Changing an antibody Fv against a fungal Arf GTPase activating protein

The target was an Arf GTPase activating protein from Fungi incertae sedis, possibly a single domain of it: MSTRFQRTADKSLNQKHAKILKTCLDRLENKYCADCKKKDPRWASWNLGIFVCITCSGTHRSMGTHISRVKSVDLDTWTPEQVENMVLWGNTKANLYWEANLENKRPPER

The starting Fv, with each chain numbered sequentially, was: VH: QVQLQESGPGLVAPSQSLSITCTVSGFSLTSKAVNWVRQPPGKGLEWLGMIWGDGGAYYNSALKSRLSISKDNSKSQVFLKMNSLHTDDTARYYCARVTFSVSDYWGQGTTVTVSS VL: DIVLTQSPASLSASVGETVTITCRASGNINNNLAWYQQKQGKSPQLLVYYADLLEDGVPSRFSGSGSGTQYSLKINSLQPDDFGSYYCQHFYDDDKTFGGGTKLEIK

Here is the predicted structure of the unmutated complex.
């Protein structure tokens, strides 16, 4: 059963998550798609901790969810765990880690 | 019921090393980072460092040469080590859980006195 | 390195008054700022994060505001339980430094 209080609480959490993700996107490291460097990415691979443009998000979807799990920053609902992962990683740290520990497994730049 | 508890030596001599253990419950050290913060008597808070899920650590740049943070995920423990102690390292030492880059749950702290 | 300067360093106020504490950063921190309350003899407690998001369980008479280099914590209708020390902290870069603190005393 959904009450007005429960729906209001869910909306408030989603607004907080949106603020946090927007703050992440305002950091210089996240201003450019992690893969192709196109400006102002609005999508994310939340398990890899990277922000990507819509085109590269489509490439990530084609790789399968065992490799990359993609969400829209603007259109999707995020769990706290997904938001935390984006806060902890970001494009610079994730690219250094994944390139050091995985060979050429990420999709190529378009 | 997130809990953090610090356990330290109480009294340590100058030039020696400090070791403090933070024991956590109610969350996994693989999913949350942990901050270390200290507070000298009558003074403000000083951030010391943070260890995050994969074991990487960030340190206060002014103290980095003397600090080491590590953890044991299976024991739910985080360790702070500080070398070459001075009397002005006397403080209450806290560990705190990090969510969204902020410290949302704190231990009660443990007092360490550096004195001959 | 980013330095946070809190003002005032101490403040006396009466119950029912509204007080404002400021935190100025030496460089733009893009809302990467939190506020903590520490009552005497107790651990700090999170009040506000990301400049203006209120932590669950914190009374709505607390509010954060600001952007860029200037941030404020406002306490409406001051209560006896509100006295203690207040600290801002940034998390903009690798050094997560605190401000020097503001001690709030009840007249």
């Amino acid at each position: 059963m959904s009450t007005r209080f429960q729906r209001t609480a869910d909306k408030s959490l989603n607004q907080k998550h949106a603020k946090i993700l927007k703050t992440c996107l305002d950091r210089l490291e996240n201003k450019y798609c992690a893969d192709c460097k196109k400006k102002d990415p609005r999508w994310a691979s939340w398990n890899l901790g990277i922000f990507v443009c819509i085109t590269c998000s489509g490439t990530h979807r084609s790789m399968g969810t065992h490799i990359s799990r993609v969400k829209s920053v603007d259109l999707d609902t995020w769990t706290p765990e997904q938001v935390e992962n984006m806060v902890l990683w970001g494009n610079t740290k994730a690219n250094l880690y994944w390139e050091a520990n995985l060979e050429n497994k990420r999709p190529p730049e378009r | 019921q997130v809990q953090l508890q610090e356990s330290g030596p109480g009294l340590v001599a100058p030039s020696q090393s400090l070791s403090i253990t933070c024991t956590v419950s109610g969350f996994s050290l693989t999913s949350k980072a942990v901050n270390w913060v200290r507070q000298p008597p009558g003074k403000g808070l000083e951030w010391l460092g943070m260890i995050w899920g994969d074991g990487g650590a960030y340190y206060n740049s002014a103290l980095k040469s003397r600090l080491s943070i590590s953890k044991d995920n299976s024991k739910s423990q985080v360790f702070l080590k500080m070398n070459s102690l001075h009397t002005d390292d006397t403080a209450r030492y806290y560990c705190a859980r990090v969510t969204f880059s902020v410290s949302d749950y704190w231990g009660q702290g443990t007092t360490v006195t550096v004195s001959s | 390195d980013i330095v946070l300067t809190q003002s005032p360093a101490s403040l006396s106020a009466s119950v029912g008054e509204t007080v404002t504490i400021t935190c100025r950063a030496s460089g733009n921190i893009n809302n990467n700022l939190a506020w903590y309350q520490q009552k005497q003899g107790k651990s700090p407690q999170l009040l506000v994060y990301y400049a203006d998001l209120l932590e669950d369980g914190v009374p709505s008479r607390f509010s954060g505001s600001g952007s860029g280099t200037q941030y404020s914590l406002k306490i409406n209708s001051l209560q006896p339980d509100d006295f203690g020390s207040y600290y801002c902290q940034h998390f903009y870069d690798d050094d997560k430094t605190f401000g020097g603190g503001t001690k709030l005393e009840i007249k």

All structures and effects on binding were judged from computed models of the complex, and none was measured.

The first design combined heavy S31R with light N30S, Y50N and D52E. All told, it was predicted to bind far more weakly than the starting Fv, which remained the template. Light Y50 had rested on target I20 and T23, and light D52 had formed a salt bridge with target K19, while the other two positions only grazed the target. The variant had no reliable pose, so it was only an inference that asparagine could not replace the aromatic ring.

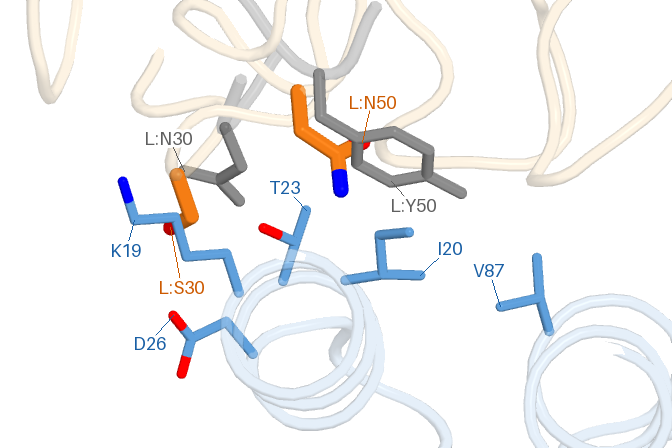
Light Y50N and N30S near target K19, I20, T23 and D26, with old side chains gray, new ones orange and target residues blue. Here and below, any dashes link polar atoms that lie close in one sampled model; the discussion ignores those that don't recur across predictions.

In the design with heavy S31E and light Y50H, the predicted bond with the target was far weaker than in the template. Heavy S31 had only brushed target E84, but a glutamate there might have repelled it. Histidine also offered target I20 a smaller, more polar ring than tyrosine. With no dependable pose, neither explanation could be checked.

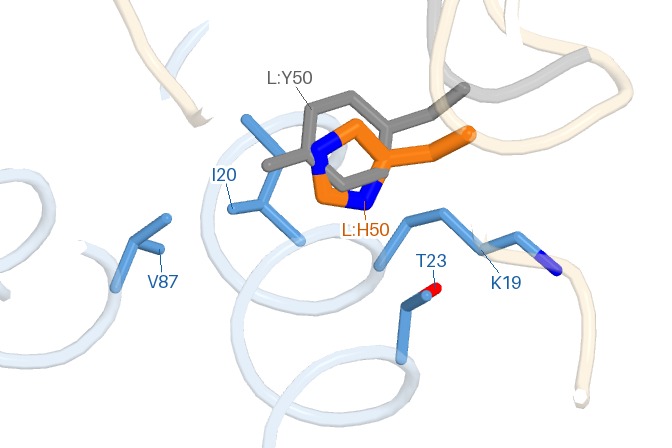
Light Y50H beside target K19, I20 and T23.

As a variant of the template, the design with heavy K32Y, A33Q, W52F and S101L was modelled as a much weaker binder. Of the four original residues, only heavy W52 had made substantial contact, against target L88 and K93. The new Fv could not be placed with confidence, and the contacts did not identify a cause.

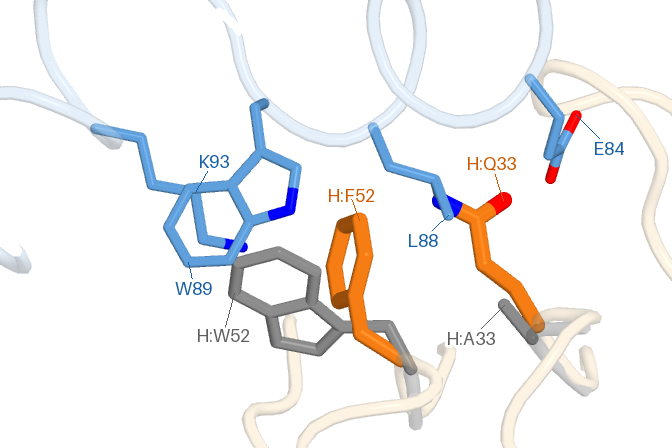
Heavy W52F and A33Q, laid onto the template's pose, with target E84, L88, W89 and K93.

The mutant with heavy D54P and F100W plus light L53I and D56I was expected to bind less avidly than the template. Heavy P54 settled against target W89 and Y97. Heavy W100 kept the phenylalanine's contacts with target I20, P80, V83 and E84, reached K16 and H17, and added a hydrogen bond to E84. Heavy S101 gained one to target R27. Light I53 still lay against target K16 and K19, but light I56 lost the salt bridge to K16. That loss may have mattered, since the extra contacts elsewhere brought no net benefit.

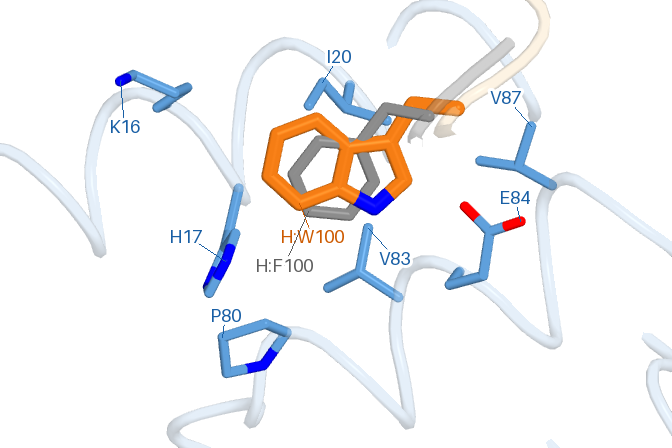
Heavy F100W among target K16, H17, I20, P80, V83 and E84.

Next came heavy V98F and S101Y. All told, this variant bound far more weakly in the prediction. The original side chains had only skimmed target E84 and V87, respectively. Two added rings may have crowded the interface or reshaped heavy CDR3, though no trustworthy pose emerged to show it.

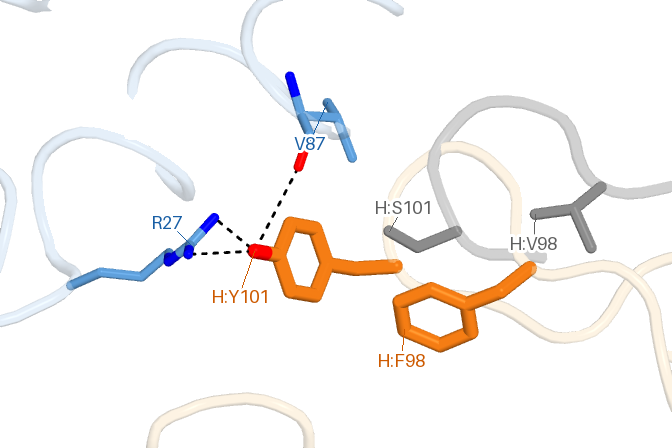
Heavy S101Y and V98F with target R27 and V87.

With heavy S101T and light N31Y, the computed bond with the target was much weaker than in the template. Heavy T101 touched target V87 as lightly as serine had, while light Y31 turned a glancing contact with target K19 into real packing. Meanwhile, heavy F100 lost its contact with target P80. The changes may have unseated the phenylalanine, although this hardly explained so large a drop.

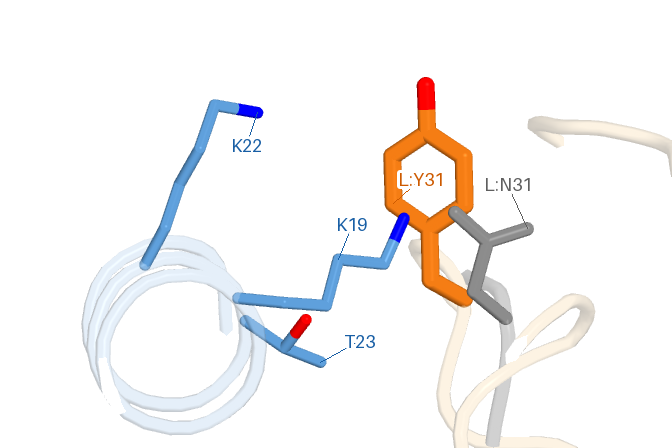
Light N31Y beside target K19, K22 and T23.

The design with heavy F100Y and light Y49K, Y50F and L54V was predicted to be a far weaker binder than the template. It had no reliable pose. Both rings that had packed against target I20 were altered, as was light L54, whose backbone had hydrogen bonded to target K16. The framework change at light 49 also put a positive charge near K16, a possible source of repulsion.

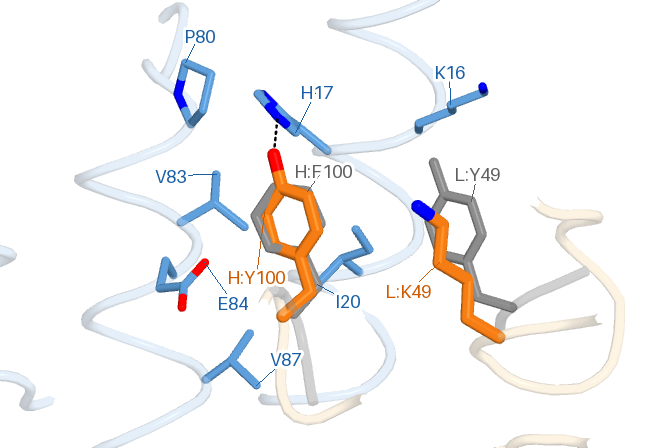
Heavy F100Y and light Y49K with target K16, H17, I20 and E84.

According to the models, the mutant with heavy W52Q and light N30Q, L53E and L54W should have bound far less avidly than the template. It gave up the indole lying on target L88 and K93, and the leucine lying along target K16 and K19. Lysine has a long hydrocarbon stem, so a complementary charge need not replace the packing of a leucine. This remained conjecture, because the complex could not be modelled confidently.

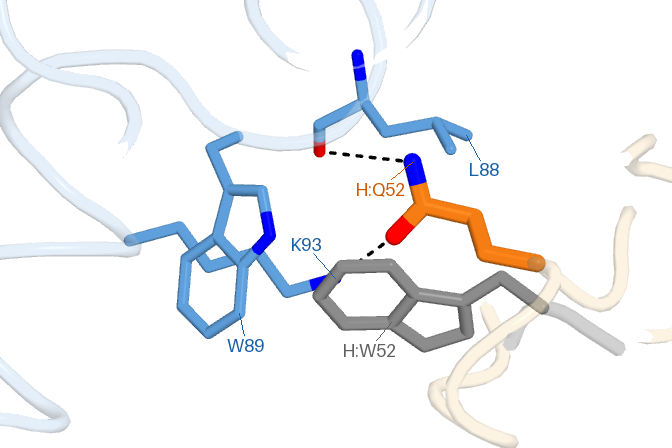
Heavy W52Q next to target L88, W89 and K93.

Another design joined heavy A33Q, W52F and F100Y to light N31E. All told, its predicted binding was about the same, and the template was kept. Light E31 gained a salt bridge with target K19, and light L53 reached target I20. Heavy Y100 hydrogen bonded to target H17 but gave up the P80 contact and the backbone hydrogen bond to E84. Heavy F52 held target L88 without K93, and heavy Q33 made only faint contact. Gains and losses plausibly cancelled.

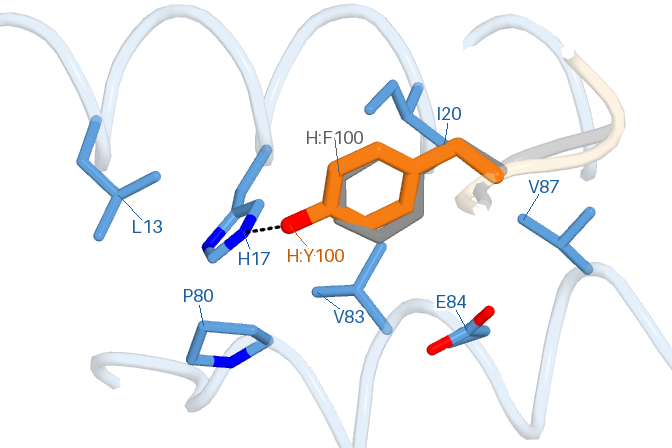
Heavy F100Y among target H17, I20, P80, V83 and E84.

In the heavy S31R and F100R variant, the modelled bond was far weaker than in the template. Both positions lay near target E84, which might seem to invite arginine. However, heavy F100 had also sat against nonpolar target I20, P80 and V83, where burying a charge would probably be costly. No convincing pose was found.

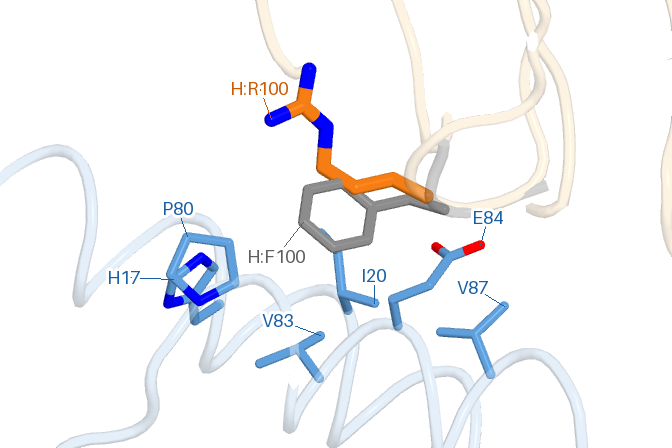
Heavy F100R, laid onto the template's pose, with target I20, P80, V83 and E84.

As a variant of the template, heavy D54V and F100W with light Y50F and L54P made a much weaker predicted binder. Its pose was uncertain. Proline restricts the backbone and lacks an amide hydrogen, so it may have disrupted the backbone hydrogen bond from light 54 to target K16. The two altered rings at target I20 could also have contributed.

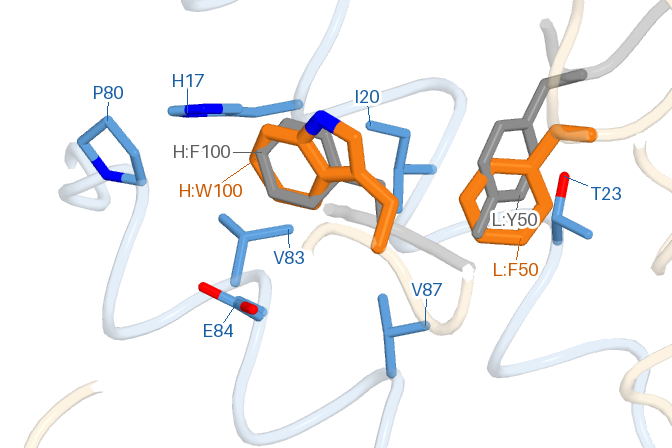
Heavy F100W and light Y50F with target I20, T23, P80, V83 and E84.

The mutant carrying heavy W52V, F100L and S101W with light L53M was expected to bind much less avidly than the template. It removed the aromatic rings facing target L88 and the patch around target V83, and put a bulky indole where serine had grazed target V87. Lost packing and crowding were both plausible, with no dependable pose to distinguish them.

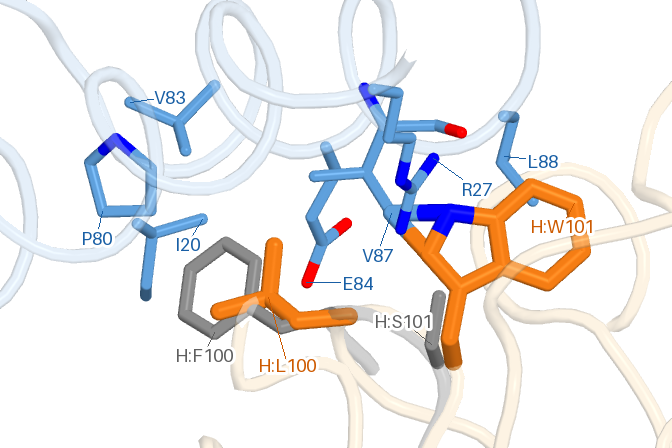
Heavy F100L and S101W with target I20, P80, V83, V87 and L88.

Heavy A33Q was then paired with heavy D54G. All told, this variant was predicted to bind more strongly, and it became the template. Heavy Q33 packed against target L88, which alanine had scarcely reached, while heavy W52 lost its own contact there. Heavy G54 gave up the aspartate's faint contacts with target W89 and Y97. Elsewhere, heavy K32 formed a salt bridge with target E84, and light N31 and L53 closed onto target K19 and I20, respectively. Glycine may have let the loop relax and the Fv settle differently, but neither change was tested alone.

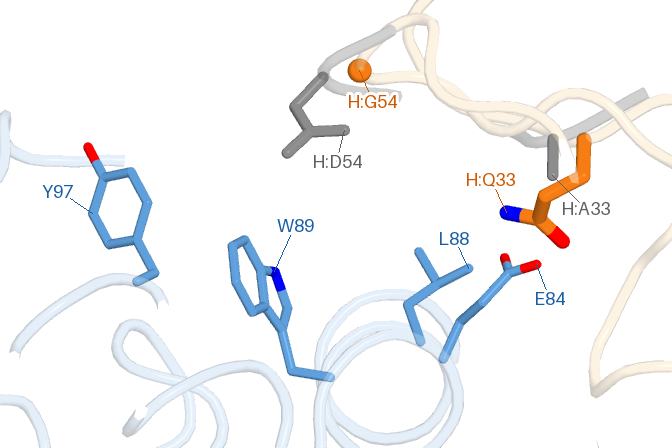
Heavy A33Q and D54G with target E84, L88, W89 and Y97.

In the design with heavy F100Y and S101L plus light N31S and K96Q, the predicted bond was weaker than in the new template. Heavy L101 gained packing against target V87 and L88, and heavy Y100 again exchanged target P80 for a hydrogen bond to H17. Light S31 lost hold of target K19, and the backbone hydrogen bond between light L54 and target K16 disappeared. Light 96 made no steady contact in either form. The losses apparently outweighed the gains.

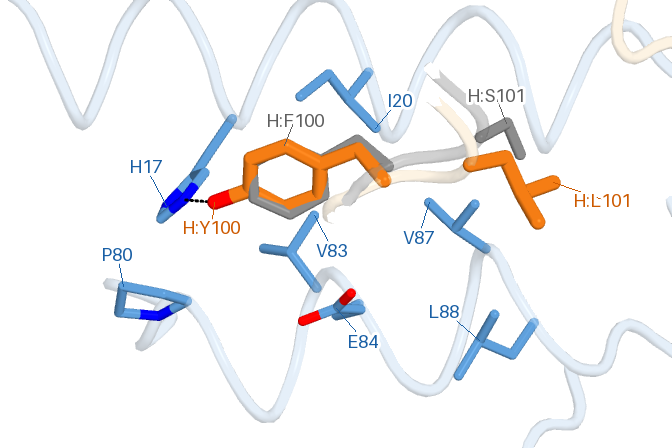
Heavy F100Y and S101L with target H17, I20, P80, V87 and L88.

Heavy W52F with light N32Y gave a stronger predicted binder than the template, and both changes were carried forward. Light Y32 lay against target T23 and R27, which asparagine had only brushed, and a broad ring suits the long side chain of an arginine. Heavy W52 had by then been resting on target W89, whereas F52 met L88 and R110. Heavy Y58 gained a hydrogen bond to target R110 and light Y92 packed against target R27, although light N31 loosened from target K19. The benefit could have come from either site or both.

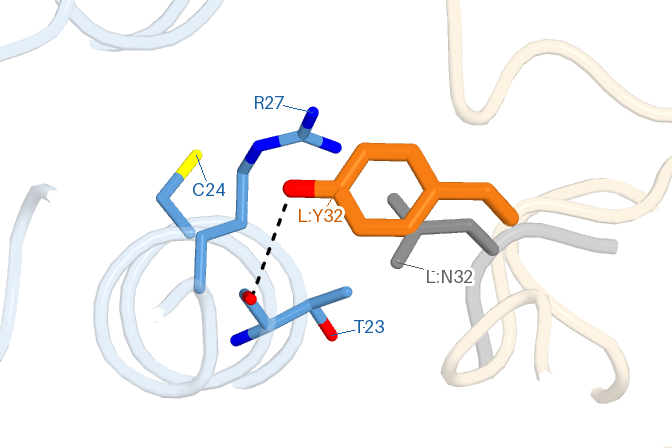
Light N32Y beside target T23, C24 and R27.

The heavy Y58G and F100W mutant was expected to bind far less avidly than this template. Heavy Y58 had hydrogen bonded to target K93 and R110 and leaned on R110, and glycine kept none of that. Heavy W100 retained the old contacts, adding target H17 and a hydrogen bond to the P80 backbone, while heavy Q33 gained one to target E84. The missing tyrosine looked the likelier cause, though tryptophan at heavy 100 had also featured in earlier weakened designs.

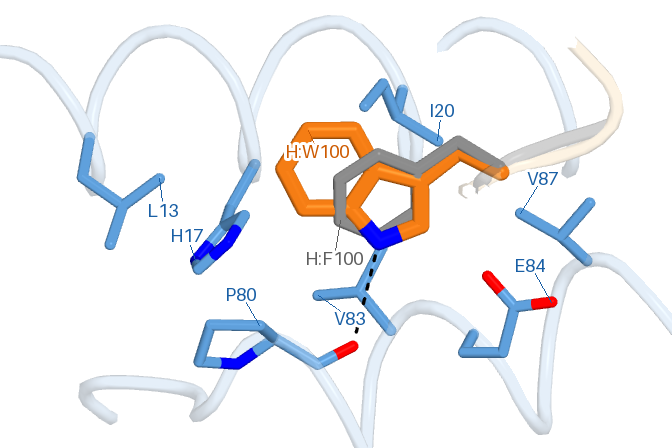
Heavy F100W among target H17, I20, P80, V83 and E84.

Heavy S101L was then combined with light N30I, N31E and D52T. All told, this design was computed to bind more strongly and replaced the template. Heavy L101 covered target V87 and L88, a nonpolar surface that serine had hardly used. Light I30 packed against target D26 and R27, where asparagine had made only passing contact nearby. Light T52 gave up the salt bridge with target K19, but light E31 took it over. The design thus appeared to add packing while keeping an acidic partner for that lysine.

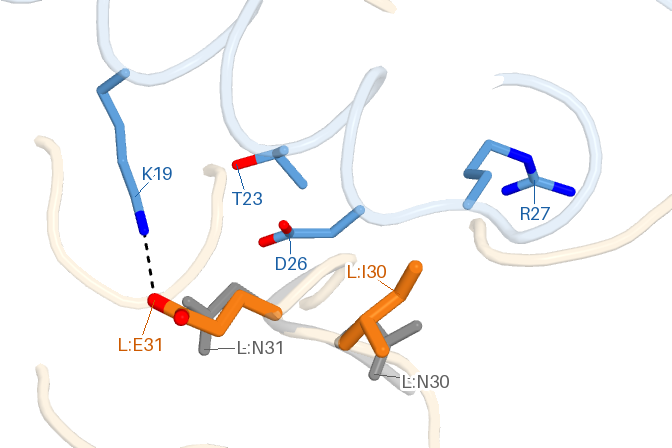
Light N30I and N31E with target K19, T23, D26 and R27.

That design was the best overall, with a confidently modelled interface and far stronger predicted binding than the start. It carried heavy A33Q, W52F, D54G and S101L, and light N30I, N31E, N32Y and D52T: VH: QVQLQESGPGLVAPSQSLSITCTVSGFSLTSKQVNWVRQPPGKGLEWLGMIFGGGGAYYNSALKSRLSISKDNSKSQVFLKMNSLHTDDTARYYCARVTFLVSDYWGQGTTVTVSS VL: DIVLTQSPASLSASVGETVTITCRASGNIIEYLAWYQQKQGKSPQLLVYYATLLEDGVPSRFSGSGSGTQYSLKINSLQPDDFGSYYCQHFYDDDKTFGGGTKLEIK

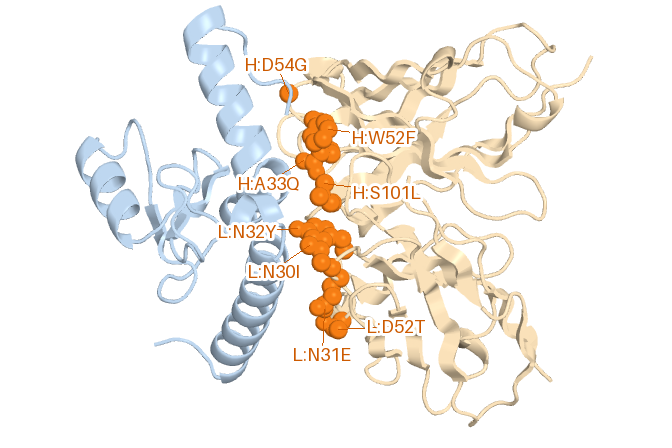
The whole final complex, with the target pale blue, the binder pale orange and side chains that differ from the start as orange spheres.

Against this target, the predictions favored a nonpolar core on its helices: phenylalanine at heavy 100 against target I20, P80, V83 and E84, tyrosine at light 50 against target I20 and T23, and leucine at light 53 along target K16, K19 and I20. Heavy L101 covered target V87 and shared L88 with heavy Q33 and F52, while light I30, Y32 and Y92 gathered around target R27. Those three heavy changes also appeared together in a much weaker predicted binder, so their value seemed to depend on context.

Around that core, the models favored acidic side chains at light 56 and 31 for target K16 and K19, and lysine at heavy 32 for target E84. Tyrosine at heavy 58 hydrogen bonded to target K93 and R110. Backbones contributed too, with the glycines at heavy 54 to 56 bonding to target E109 and R110, and light L54 to target K16.

The predictions argued against replacing light Y50 or L54, removing the ring at heavy 52 or 58, putting a charge at heavy 31, or placing a large aromatic at heavy 101. No design that replaced heavy F100 improved on its template, even when it added contacts. Since every design carried several changes, these preferences were inferred from combinations and were not established one residue at a time.